Target, a cyanobacterial coenzyme PQQ synthesis protein (possibly a single domain of it): MLELTTKIVQKEDLIAANLGNEVMMMSLETDNYFALDSVGSEIWHLIQHPVTIAEICAALQERYAVSADTCLADTQAFLQRMIDEKVAHVVES

Starting binder, a 122-residue nanobody: QVQLQESGGGLVQAGGSLRLSCAKSGRNVSLRIMGWFRQAPGKEREFVAAIRLSDGVTNYADSVKGRFTILRDKGMNTAYLQMNSLEPEDTAVYYCAAIKDDDSFLAPFGFWGQGTQVTVSS

The predicted pose of the binder on its target:
Amino acid sequence: MLELTTKIVQKEDLIAANLGNEVMMMSLETDNYFALDSVGSEIWHLIQHPVTIAEICAALQERYAVSADTCLADTQAFLQRMIDEKVAHVVES
Amino acid sequence: QVQLQESGGGLVQAGGSLRLSCAKSGRNVSLRIMGWFRQAPGKEREFVAAIRLSDGVTNYADSVKGRFTILRDKGMNTAYLQMNSLEPEDTAVYYCAAIKDDDSFLAPFGFWGQGTQVTVSS
Repeated sequence: MLELTTKIVQKEDLIAANLGNEVMMMSLETDNYFALDSVGSEIWHLIQHPVTIAEICAALQERYAVSADTCLADTQAFLQRMIDEKVAHVVES
Repeated sequence: QVQLQESGGGLVQAGGSLRLSCAKSGRNVSLRIMGWFRQAPGKEREFVAAIRLSDGVTNYADSVKGRFTILRDKGMNTAYLQMNSLEPEDTAVYYCAAIKDDDSFLAPFGFWGQGTQVTVSS
């Protein structure tokens, strides 16, 4: 379960590229190619270094008119997809 | 079912040019991104080029920048890959692929063609 204090970071050695403001990437482990939308790409850039879900939500709420509950739910769902695709992982503390 | 079909492959001498085409058929599904990938024998599949259909923004692998151009038609049903200054290292099966236009935060290249062979001889 992803919690507000959970830290997430990009997996190392990913092949990623920009398509305008959006990120495309290949997961080497799952051999899948995909693209992130604009909000997903912002989250992706935030997790270049380990950050908590709380920090991600705070950054998103500075830019978007979104409730804390909605921001958390959407961020959790997105990050779970990134973990499932093996392009991001939880940092154990 | 959505189908992508590549055409335009073949044998060409180094320094030559080819234009690949990728046509979408089947179900009326809107596409967001179309791209080209390639796989040489014994190697992993690699990204070549992509275009966002709504505004035409592109990206290219470093190995093809300046030599290849991805284009789209106005109907957004066809993508092209213009390949100039071809080198033997460009020899591969070239695949067209596409991302469906939906509300996903993360969307896979979920539609793939069967591939077309490009062979560049010295």

The site spans target strands around Leu19, Met24 and Tyr33, adjoining loops, and a helical surface around Phe78 and Arg81. The binder's CDR3 pairs backbone to backbone with target Tyr33, Ala35 and Asp37. Its CDR1 and CDR2 meet target Asn18 to Glu22, and its framework rests against target Met24 and Tyr33. Numbering runs sequentially along each chain and follows no antibody scheme.

All structures and binding outcomes here are computed, and none has been tested experimentally. Each design is made from and compared with the baseline, the best design so far.

## Design 1

When R52I and A107P are introduced, predicted binding is greatly weakened. In the baseline, binder Arg52 forms a salt bridge with target Glu22 and hydrogen bonds to Asn21 and the Leu19 backbone, while binder Ala107 pairs with the target's Ala35 backbone. Isoleucine has no polar side chain and proline no amide hydrogen, so either could be responsible. The model cannot place this binder reliably.

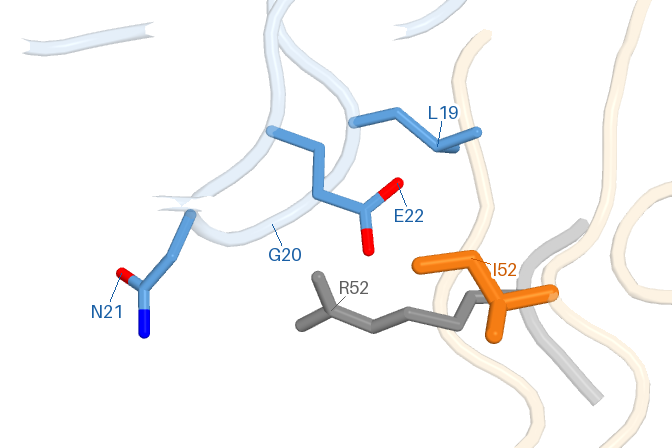
R52I beside target Leu19 to Glu22, with the old side chain gray, the new one orange and target residues blue. Dashes in these pictures mark polar contacts in a single prediction; some don't hold up in repeat predictions, and the text doesn't count them.

## Design 2

With I99V, L106Y and F109L applied, contact with the target should weaken sharply. Binder Leu106 lies against target Phe34, Leu36 and Arg81, but tyrosine keeps only Arg81, perhaps because it is too bulky. Binder Leu109 loses its backbone bond to target Tyr33, as does framework Arg45. Binder Val99 adds contact with that tyrosine, without rescuing the design.

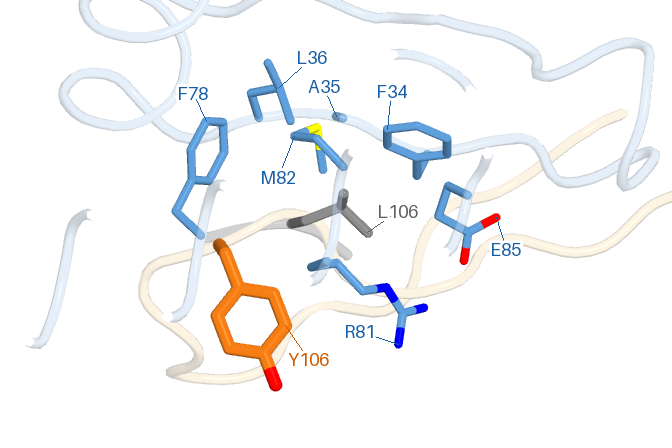
L106Y with target Phe34, Leu36, Phe78 and Arg81.

## Design 3

The predicted binding call for N59Q and F105P is a gain, and both enter the baseline. The longer binder Gln59 keeps the hydrogen bond to the target's Asn18 backbone and also reaches Met24. Binder Pro105 retains the backbone bond to target Asp37 and contact with Phe78, shedding side-chain contact with Asp37 and Asp74. Proline may help by stiffening CDR3, though the edits cannot be separated.

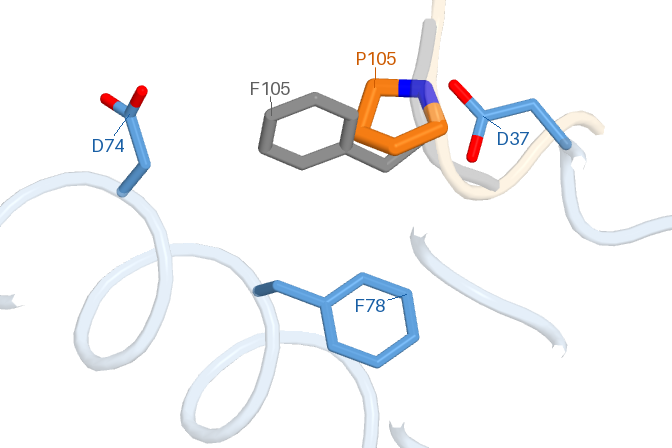
F105P with target Asp37, Asp74 and Phe78.

## Design 4

On this prediction, V29I, S54R and P108K would make binding stronger, and all are carried forward. Binder Lys108 settles against target Asn32 and Phe34, where proline only grazed the strand. Binder Arg54 brushes target Glu22, and binder Ile29 makes no lasting contact. Binder Arg32 and Leu106 also gain hydrogen bonds with target Leu36 and Arg81, respectively. Lysine's reach is a plausible contributor.

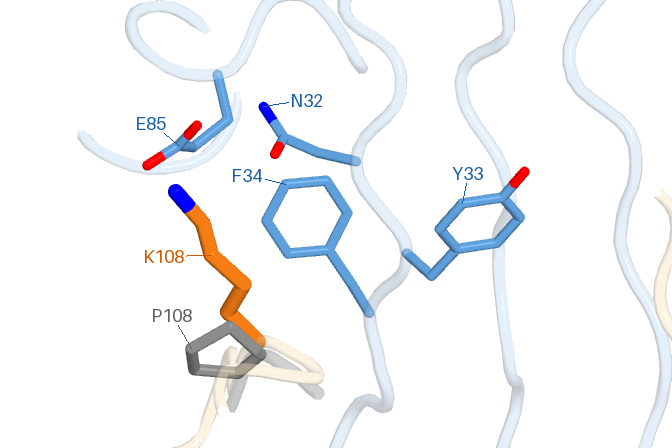
P108K with target Asn32, Tyr33, Phe34 and Glu85.

## Design 5

Introducing R32H and V57L weakens predicted binding. Binder His32, shorter than arginine and mostly neutral, reduces the salt bridge with target Glu22 to a hydrogen bond and loses the bond to the Leu36 backbone. Binder Leu57 touches target Leu19 just as valine did, although neighboring binder Arg52 loses its bond to that residue's backbone.

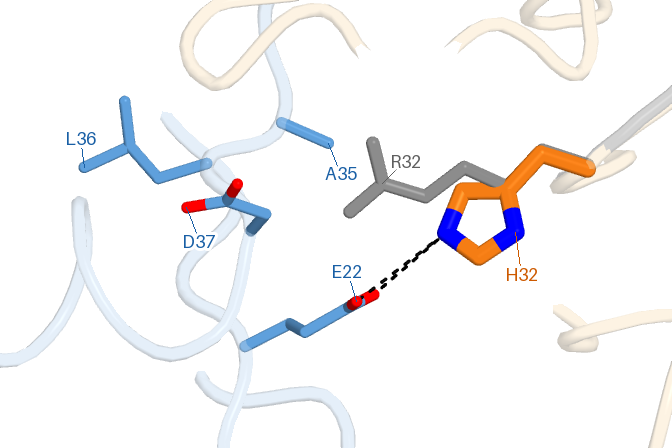
R32H with target Glu22 and Ala35 to Asp37.

## Design 6

When I33L and K108G are applied, the modelled interaction weakens greatly. Glycine at binder position 108 has no side chain to lay against target Asn32 and Phe34, and may loosen the loop. Binder Leu33 still meets target Leu19, but binder Arg52 and Gln59 lose packing on target Leu19 and Asn18, so the cost may be shared.

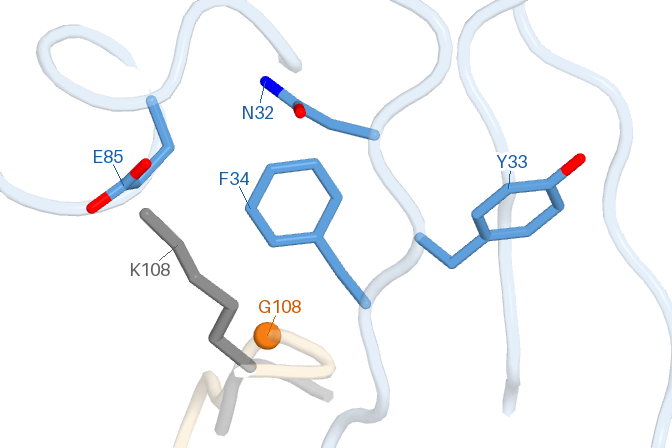
K108G with target Asn32 to Phe34 and Glu85.

## Design 7

For R52H, P105A and F109M, the computed result is a large loss. Binder Ala105 and Met109 preserve their predecessors' contacts, including the backbone bonds. Binder His52 still touches target Leu19 but loses the hydrogen bonds and the salt bridge to Glu22, making it the likeliest cause.

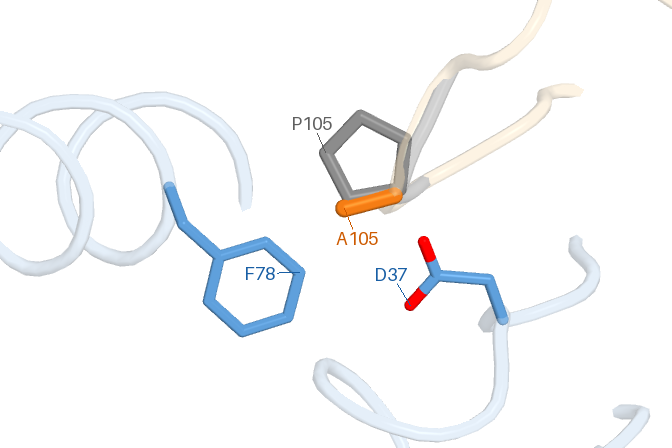
P105A with target Asp37 and Phe78.

## Design 8

R32H, R52K and F109H are expected to make binding much weaker. Binder His32 and Lys52 both reach target Glu22, but neither forms a salt bridge. Binder His109 loses the backbone pairing with target Tyr33. The whole binder shifts, and its Pro105 loses the bond to target Asp37, so the disruption extends beyond the edited positions.

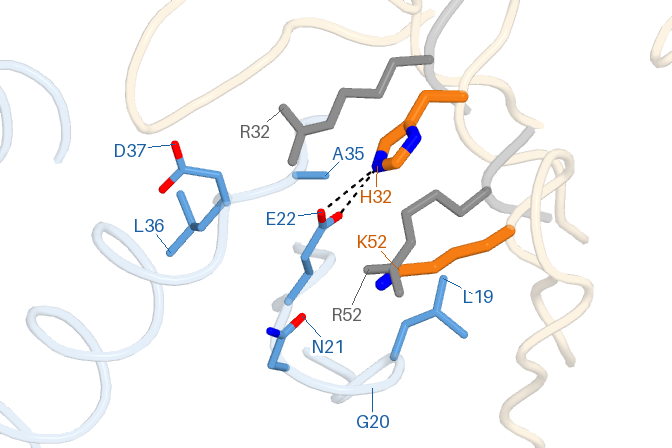
R52K and R32H with target Leu19 to Glu22 and Ala35 to Asp37.

## Design 9

Once R32P and R52K are introduced, predicted binding falls steeply. Binder Pro32 has no stable contact with the target. Binder Lys52 keeps the salt bridge to target Glu22 this time, but not the hydrogen bonds to Leu19 and Asn21. This suggests that arginine's branched guanidinium group offers more here than charge alone.

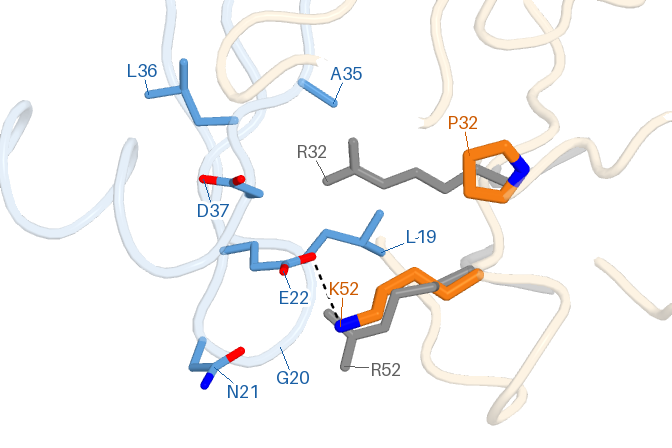
R52K and R32P with target Leu19 to Glu22 and Ala35 to Asp37.

## Design 10

With I33Y, A107F and K108Q, the interaction should be far weaker. Binder Tyr33 adds a hydrogen bond to target Glu22, and binder Phe107 spreads over target Ala35 to Asp37. However, binder Arg32 and Arg52 lose their bonds to the target backbone, possibly crowded by the new rings. Binder Gln108 hydrogen bonds to target Asn32 but gives up Phe34.

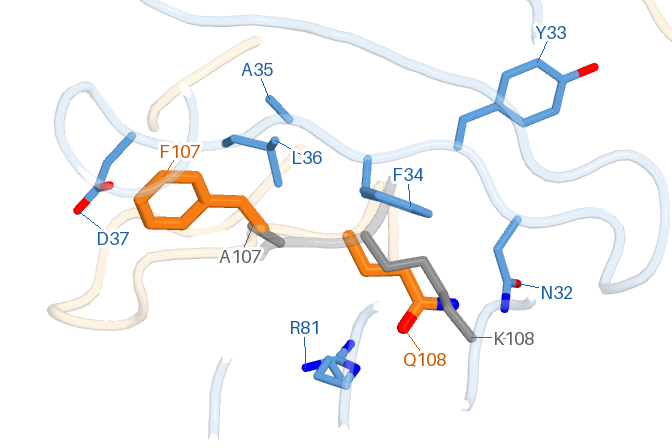
A107F and K108Q with target Asn32 to Asp37 and Arg81.

## Design 11

The predicted call for R32Q and R54I is a loss. Neither new binder residue holds a contact, so the Arg32 links to target Glu22 and Leu36 disappear, and binder Arg52 loses its bond to target Asn21. Both edits remove positive charge near Glu22, which probably makes that acidic patch a poorer match.

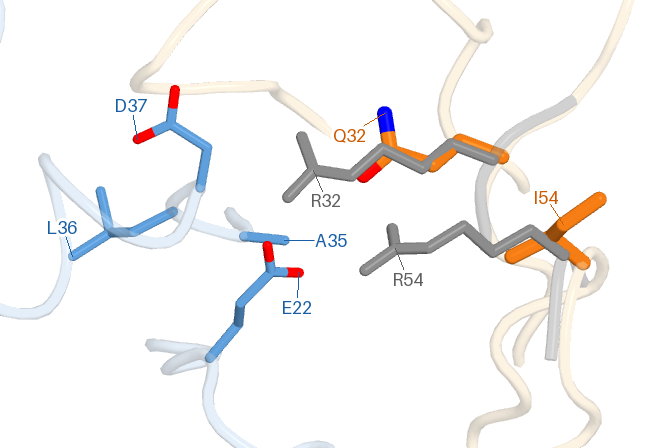
R32Q and R54I with target Glu22 and Ala35 to Asp37.

## Design 12

On this prediction, Q59N and K108P, both returns to starting residues, would make binding weaker. Binder Asn59 keeps its bond to target Asn18 but falls short of Met24, and binder Pro108 only skims the target strand. At least one of the two earlier edits therefore appears useful.

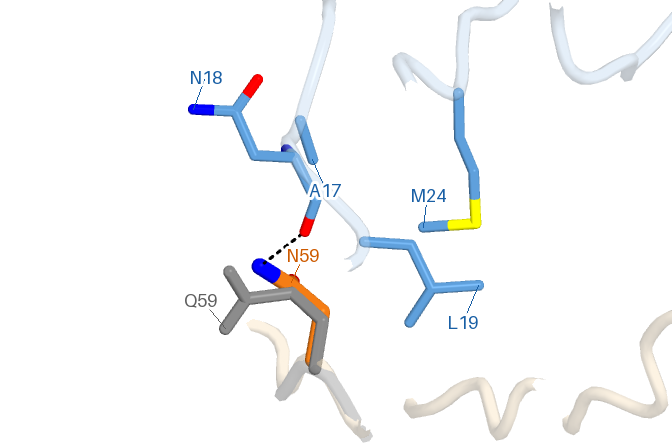
Q59N with target Ala17 to Leu19 and Met24.

## Design 13

When R32L and K108E are introduced, modelled binding is greatly weakened. Binder Leu32 cannot replace arginine's polar contacts. Binder Glu108 keeps target Phe34 but loses Asn32, and puts negative charge near target Glu85, where repulsion is plausible. Binder Leu106 also slips off target Met82.

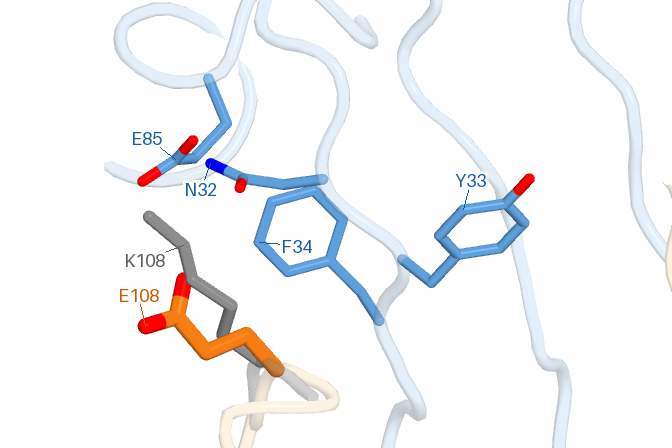
K108E with target Asn32 to Phe34 and Glu85.

## Design 14

Applying R32A and Q59D should weaken the interaction sharply. Binder Ala32 loses hold of the target, and binder Arg52 loses its bond to target Asn21. Binder Asp59 keeps the bond to target Asn18 and trades Met24 for Leu19. The added negative charge may compound the loss of arginine against this acidic target.

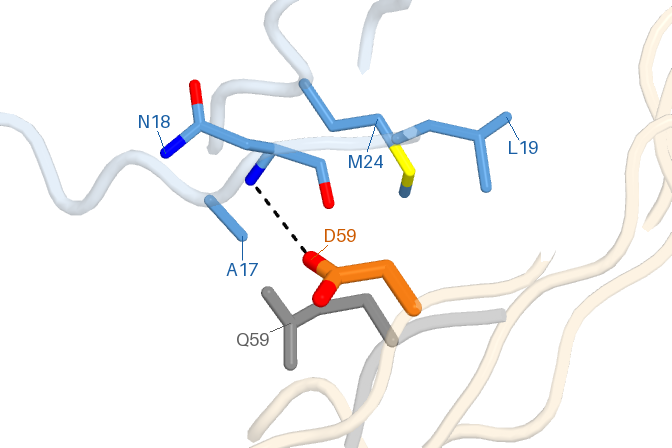
Q59D with target Ala17 to Leu19 and Met24.

## Design 15

The computed call for R32I and T58Y is a loss. Binder Tyr58 remains marginal to target Leu19, as threonine was. Binder Ile32 makes no lasting contact, and the bond from binder Arg52 to target Asn21 again disappears. With little changing at position 58, the missing Arg32 is the more likely cause.

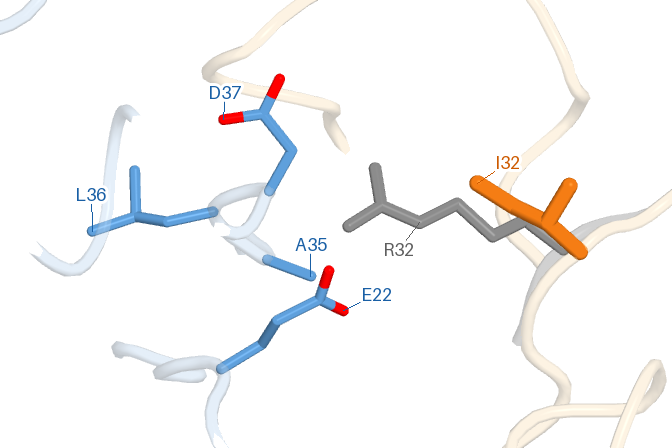
R32I with target Glu22 and Ala35 to Asp37.

## Design 16

D102T and A107G are predicted to make binding stronger, and both join the baseline. Binder Gly107 keeps the backbone bond to target Ala35, while binder Thr102, like aspartate, has no consistent contact. The edited residues' own contacts thus do not explain the gain. Elsewhere, binder Asp103 gains a salt bridge to target Arg81 and binder Arg32 moves its hydrogen bond from target Leu36 to Ala35, suggesting that CDR3 settles differently. Binder Gln59 no longer touches target Met24, so that contact seems dispensable.

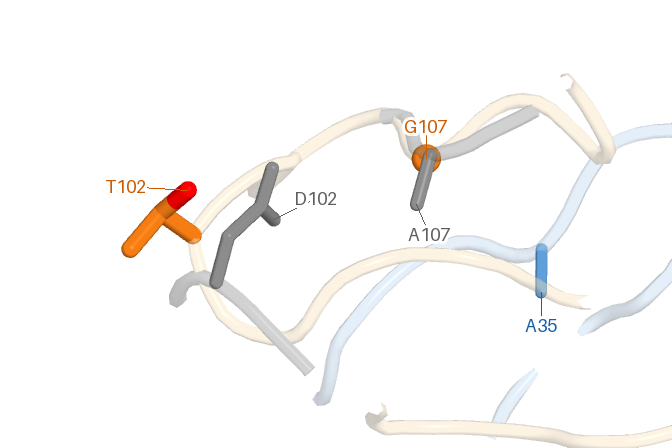
A107G and D102T with target Ala35.

## Design 17

When V57Y and L106W are introduced, predicted binding drops greatly. Binder Tyr57 adds contact with target Gly20. Binder Trp106 touches the same target pocket as leucine, including Phe34, Leu36, Phe78 and Met82, but loses the backbone hydrogen bond with Arg81. The salt bridges from binder Asp103 and Lys108 to target Arg81 and Glu85 also break, as if the larger ring displaces the loop.

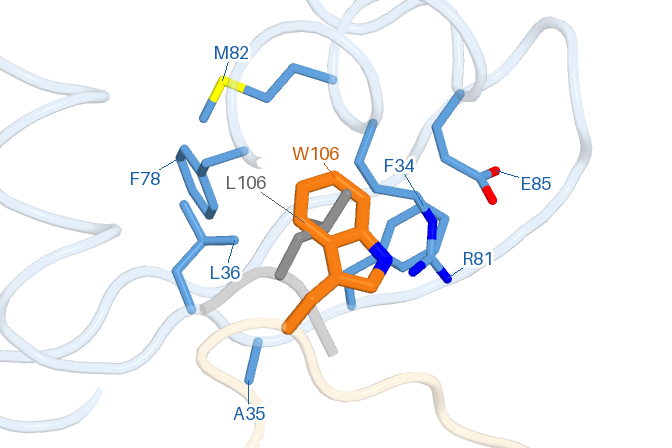
L106W with target Phe34, Leu36, Phe78, Arg81, Met82 and Glu85.

## What this target wants

The best overall is design 16, which carries V29I, S54R, N59Q, D102T, F105P, A107G and P108K. Its interface is confidently modelled, and its predicted binding is far better than the starting binder's.

Final sequence: QVQLQESGGGLVQAGGSLRLSCAKSGRNISLRIMGWFRQAPGKEREFVAAIRLRDGVTQYADSVKGRFTILRDKGMNTAYLQMNSLEPEDTAVYYCAAIKDTDSPLGKFGFWGQGTQVTVSS

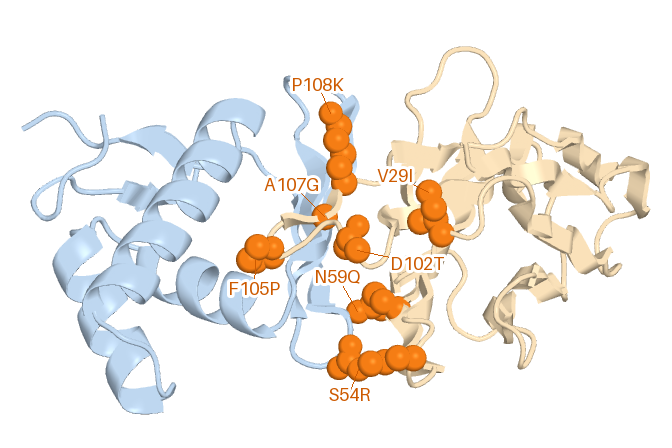
The final complex, with the target pale blue, the binder pale orange and side chains that differ from the start as orange spheres.

The predictions favor a CDR3 whose backbone pairs with target Tyr33, Ala35 and Asp37 through binder positions 109, 107 and 105. Proline suits 105, glycine or alanine suits 107, and phenylalanine remains the choice at 109. Binder Leu106 fits the largely hydrophobic pocket between strand and helix, flanked by Asp103 opposite target Arg81 and Lys108 opposite target Phe34 and Glu85.

At target Glu22, the predictions favor arginine at both binder positions 32 and 52, supplying charge and hydrogen bonds together. Every design replacing either fares worse. Binder Ile33 and Val57 cover target Leu19, binder Gln59 bonds to target Asn18, and the framework's Phe37, Phe47 and Trp112 cover target Tyr33 and Met24.

The predictions argue against removing those arginines, placing aromatic bulk at binder positions 106 or 107, and adding acidic residues at 59 or 108. Because every edit is tested alongside others, these preferences remain inferences.